User: What chemical problem does this site on Protein S100 from Phyllostomidae pose?

Target: MLTELESALTNFVTVYHKYSLEKGNAHALYRNDFKKMIEAECPQYMKKKSADAWFRELDINSDKAINFEEFLILVIKMGVLAHKESHK

Starting 63-residue minibinder: QSAEQRRRKRFLESLVKIFENLIPYFEEELRNETDPEEREDIILIISAIRRLVERLKELIAAQ

This is the structural model for those sequences.
Amino acid sequence: MLTELESALTNFVTVYHKYSLEKGNAHALYRNDFKKMIEAECPQYMKKKSADAWFRELDINSDKAINFEEFLILVIKMGVLAHKESHK
Amino acid sequence: QSAEQRRRKRFLESLVKIFENLIPYFEEELRNETDPEEREDIILIISAIRRLVERLKELIAAQ
């Protein structure tokens, strides 16, 4: 049985795969699919930085794709902002 | 152990590795950040990741 934490982490995997599998590669989120994910999944306060700017920041290994580790950086940054909102 | 339990353990182990690798990424961001408020946010992120890794290791050990 999954704990609530495990279920939340599994949901991050599911969201990543929803967009990475558009090109048939479960381990790579290419620029256009990344932009679709940002537009569909990210709250407005994350969109002050453009999707292209996010892509350049997160593509740490410069292979023109976002892997799951790089995707989690985005998730963590969203979590900090959401947490600050919940405690205002 | 069932096939489901083996998948869960491998999943948890891969998450531990991922989060442990994110710590040095955020430590580098902290070294380069000068805004006190942004620095506090990064410190909280690193602390939260460490606690998450500890919790994941507890779940693995409980298998």

Reply: The site's helices mix nonpolar side chains with acidic and basic ones, so a binder must cover greasy surface without stranding charges away from water. All structures and outcomes here are computed, not measured. Each variant is compared with the baseline, the best design so far.

User: Suppose I introduce I45->V into the binder. What happens to binding?

Reply: Predicted binding stays put. V45, on helix 2, rests against target I76, but the starting design has no reliable pose for comparison. The baseline stays.

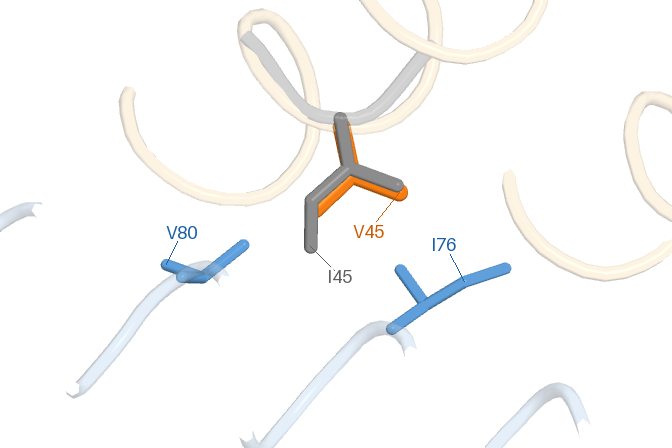
I45->V near target I76 and V80, with the old side chain gray, the new one orange and target residues blue. These views use one predicted model apiece and draw its polar contacts as dashes; a bond that most other predictions lack is treated as absent in the text.

User: Is F19->Q/F26->M expected to keep, gain or lose binding?

Reply: It is likely to lose binding. Helix 1 gives up two aromatic rings, but neither design docks convincingly, so contacts cannot explain the loss.

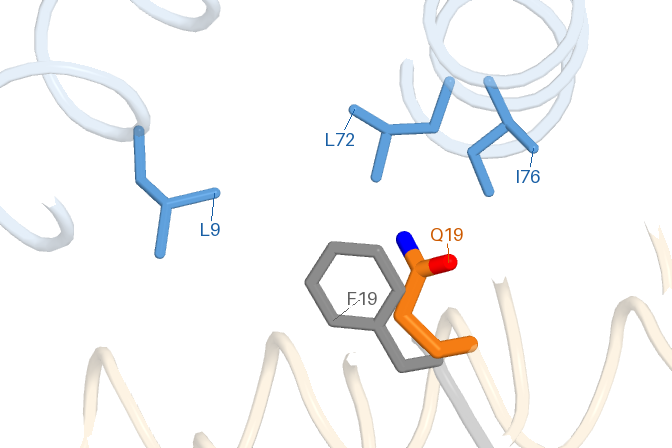
F19->Q near target L9, L72 and I76.

User: Does R8->H/Y25->L give better affinity than the baseline?

Reply: No, poorer predicted affinity. Helix 1 loses a dependable positive charge and a phenol ring. With the pose still uncertain, the cause stays open.

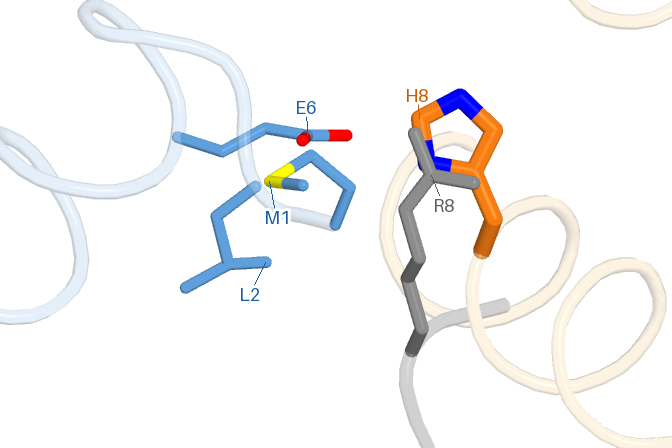
R8->H near target M1, L2 and E6.

User: Could R55->A give a tighter hold?

Reply: No, the modelled hold stays similar. Trimming this helix 2 arginine to a methyl group leaves the pose unsettled, and the starting design remains the baseline.

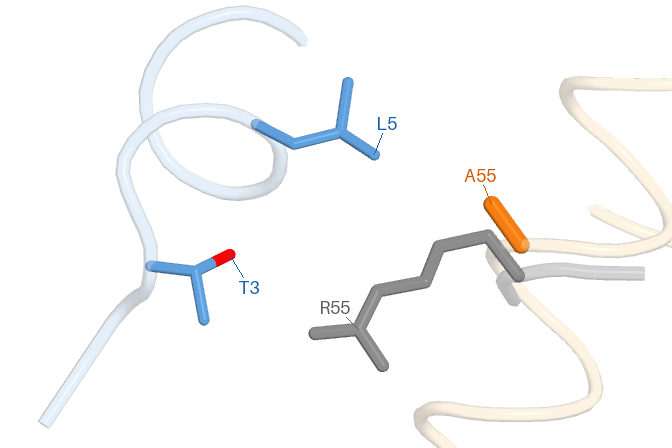
R55->A near target T3 and L5.

User: Would L15->F/L44->M make a stronger or weaker binder?

Reply: Far stronger, by prediction, and now with a defined pose. On helix 1, F15 nestles among target L9, V13, F68 and L72, while M44 on helix 2 meets target V80. The broad ring plausibly fills that nonpolar patch better than leucine, though neither mutation is tested alone. Both enter the baseline.

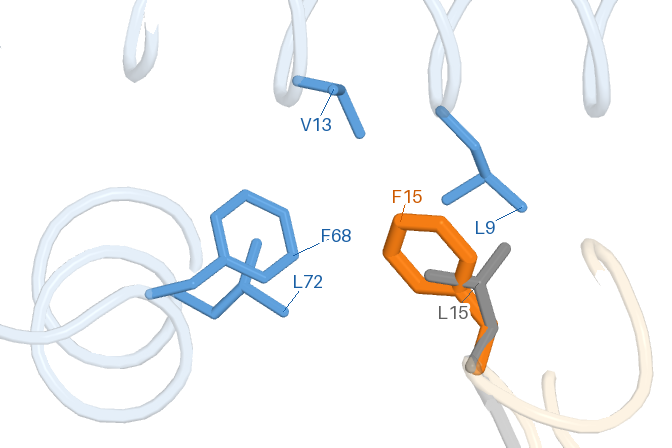
L15->F near target L9, V13, F68 and L72.

User: How does F11->L alter recognition of the target?

Reply: Predicted recognition worsens sharply. F11 on helix 1 lies against target L9 and T10, whereas leucine only grazes T10 and V13. A new contact between binder R8 and target L2 does not compensate. Since both side chains are nonpolar, the ring's reach and flat shape probably matter.

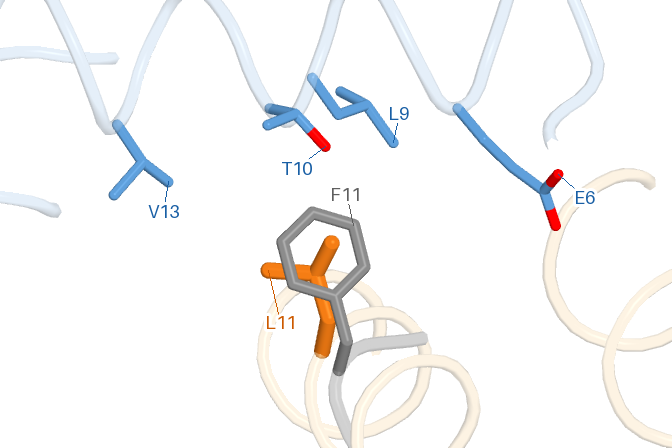
F11->L near target E6, L9, T10 and V13.

User: What happens to binding with F19->G/F26->M?

Reply: Computed binding decreases greatly. Binder F19 covers target L9 and L72, and binder F26 covers target I73 and I76. Neither replacement keeps a lasting contact, although binder I18 and I45 pick up target L72 and K77, respectively. Lost aromatic packing is a likely cause, and glycine may also destabilise helix 1.

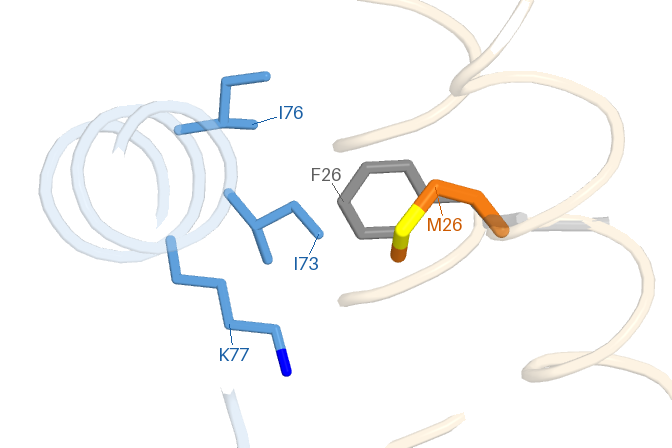
F26->M near target I73, I76 and K77.

User: Should L22->Q keep, gain or lose binding?

Reply: It is expected to lose binding. Glutamine keeps this helix 1 position's contact with target I73 and adds a hydrogen bond to the backbone of target E69. Other contacts shift, with binder F26 trading target I76 for K77. One hydrogen bond may not repay the cost of taking an amide out of water.

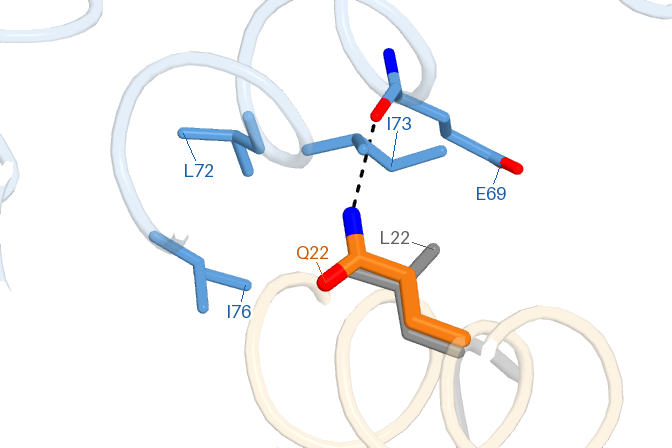
L22->Q near target E69, L72, I73 and I76.

User: Does F26->L/I45->N improve affinity?

Reply: No, predicted affinity is much poorer. L26 loses the ring's contacts with target I73 and I76, and N45 keeps target I76 but lets go of V80. Both binder helices lose nonpolar coverage, so either mutation could be responsible.

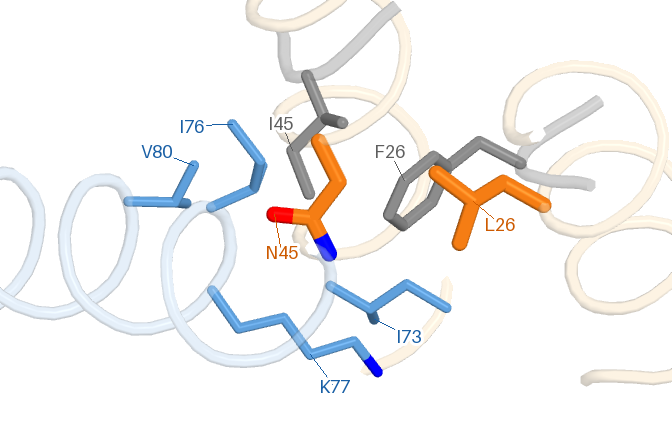
I45->N/F26->L near target I73, I76, K77 and V80.

User: Could I45->E tighten the hold?

Reply: Yes, the modelled hold is tighter. Like isoleucine, glutamate leans on target I76 and V80, but it also lies along target K77 and forms a salt bridge with it. Its carbon stem and charged tip seem to suit this border between greasy and basic surface. A few contacts come and go elsewhere, and E45 joins the baseline.

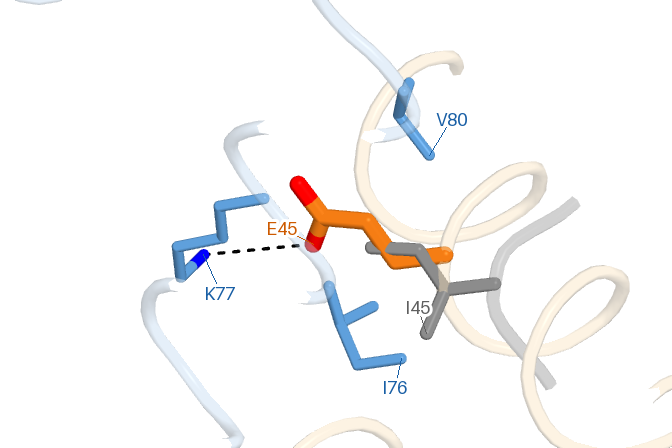
I45->E near target I76, K77 and V80.

User: Would you call I18->Y/M44->V stronger or weaker?

Reply: Neither; the prediction is comparable to before. On helix 1, Y18 keeps target F68 and E69 and adds L72, while binder N21 gains a hydrogen bond to target E69. The shorter V44 retains target V80 but loses K84. Gains and losses may cancel, and the baseline stays.

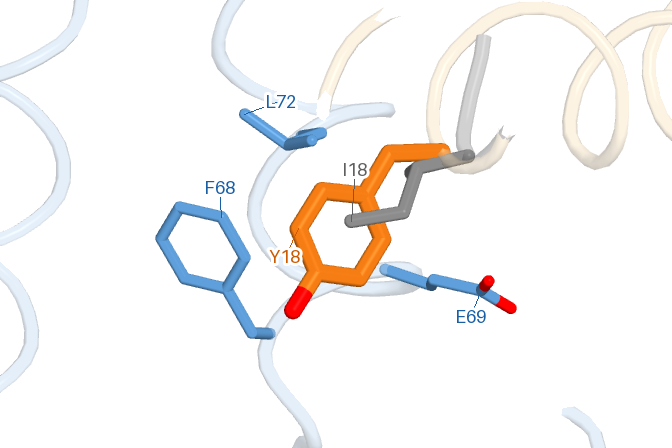
I18->Y near target F68, E69 and L72.

User: How does E45->V alter recognition?

Reply: Computed recognition worsens greatly. Valine still touches target I76 and V80 but loses the packing and salt bridge with K77, and binder M44 comes away from target V80 and K84. This suggests that glutamate's reach and charge supply something a short nonpolar group cannot.

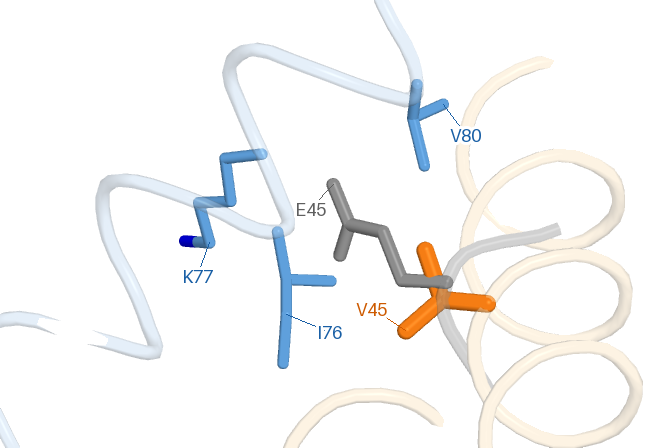
E45->V near target I76, K77 and V80.

User: If I introduce R8->Q/L22->S, what happens to binding?

Reply: Predicted binding decreases. Q8 replaces the salt bridge to target E6 with a hydrogen bond. S22 merely brushes target I73, where leucine sits against both L72 and I73. Lost charge pairing and thinner packing may each contribute.

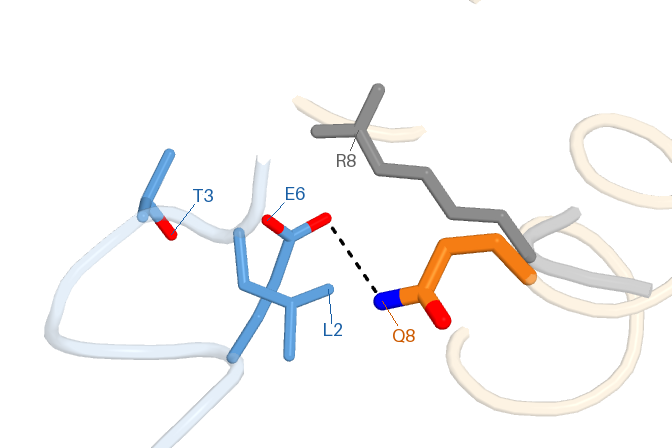
R8->Q near target L2, T3 and E6.

User: Is F11->L/Y25->K likely to keep, gain or lose binding?

Reply: It is expected to lose a great deal. L11 gives up target L9 and only skims T10. On the same helix, Y25 covers target I60 and I73, while lysine hardly reaches I60. F11->L alone is very costly on an earlier baseline, so lysine's share is unclear.

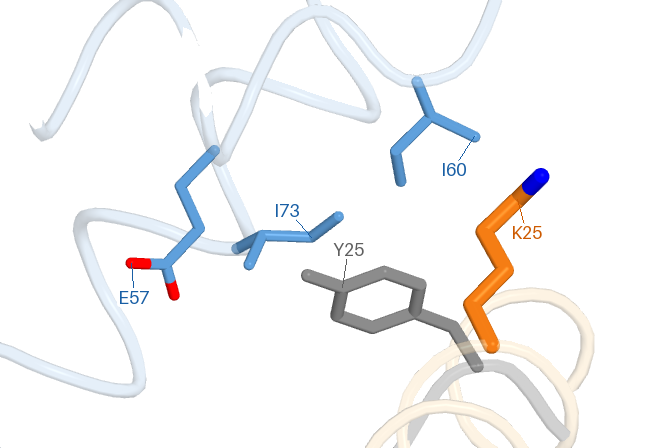
Y25->K near target E57, I60 and I73.

User: Does F19->Y/E45->S give better affinity?

Reply: No, far poorer computed affinity. Y19 keeps target L72 and I76 but loses L9. S45 loses the salt bridge to target K77 and scarcely meets I76 and V80. That echoes the valine result, though tyrosine's hydroxyl may also fit badly among nonpolar neighbours.

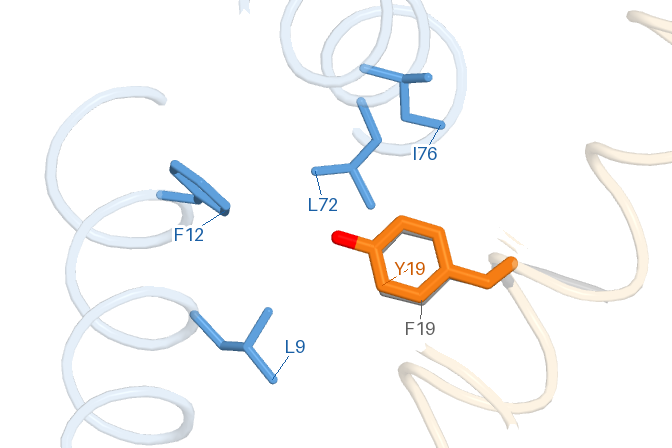
F19->Y near target L9, F12, L72 and I76.

User: Could P24->G/I49->T give a tighter hold?

Reply: Yes, a tighter predicted hold, and both mutations are kept. Position 24 has no lasting target contact either way, and T49 on helix 2 only grazes target I76, which isoleucine packs against. The contacts do not explain the gain. Removing proline might relax helix 1, but no variant isolates that.

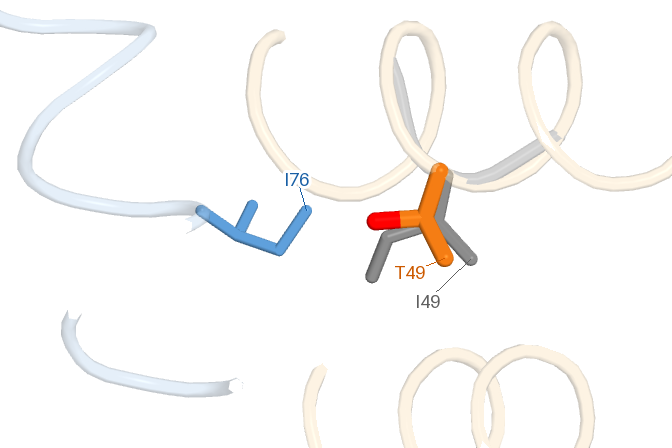
I49->T near target I76.

User: Which design is best overall?

Reply: The one carrying L15->F/P24->G/L44->M/I45->E/I49->T. It is predicted to bind far better than the start, with a confidently modelled interface.

Final sequence: QSAEQRRRKRFLESFVKIFENLIGYFEEELRNETDPEEREDIIMEISATRRLVERLKELIAAQ

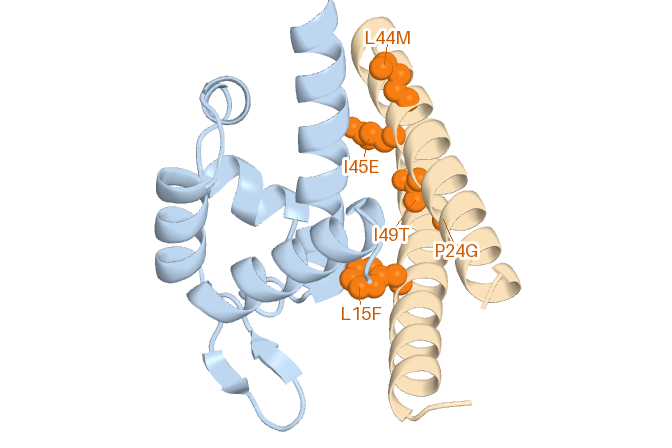
The final complex, with the target pale blue, the binder pale orange and side chains that differ from the start as orange spheres.

User: What does this target want from a binder?

Reply: The predictions favor a broad, ring-rich nonpolar face on helix 1. Binder F11, F15 and F19 gather around target L9, with F15 also reaching target V13, F68 and L72. Binder L22, Y25 and F26 continue that face over target I73 and its neighbours, and binder M44 on helix 2 covers target V80.

Around this core, they favor complementary charges: binder R8 with target E6, binder D41 with target K84 and, best supported, binder E45 with target K77. Tyrosine at binder position 18 and valine at 44 appear tolerated together.

They disfavor shrinking binder F11 to leucine, making L22 polar, or replacing E45 with a short, uncharged side chain. Variants that remove the rings at binder positions 19, 25 or 26 also fare worse, although that evidence comes only from paired mutations.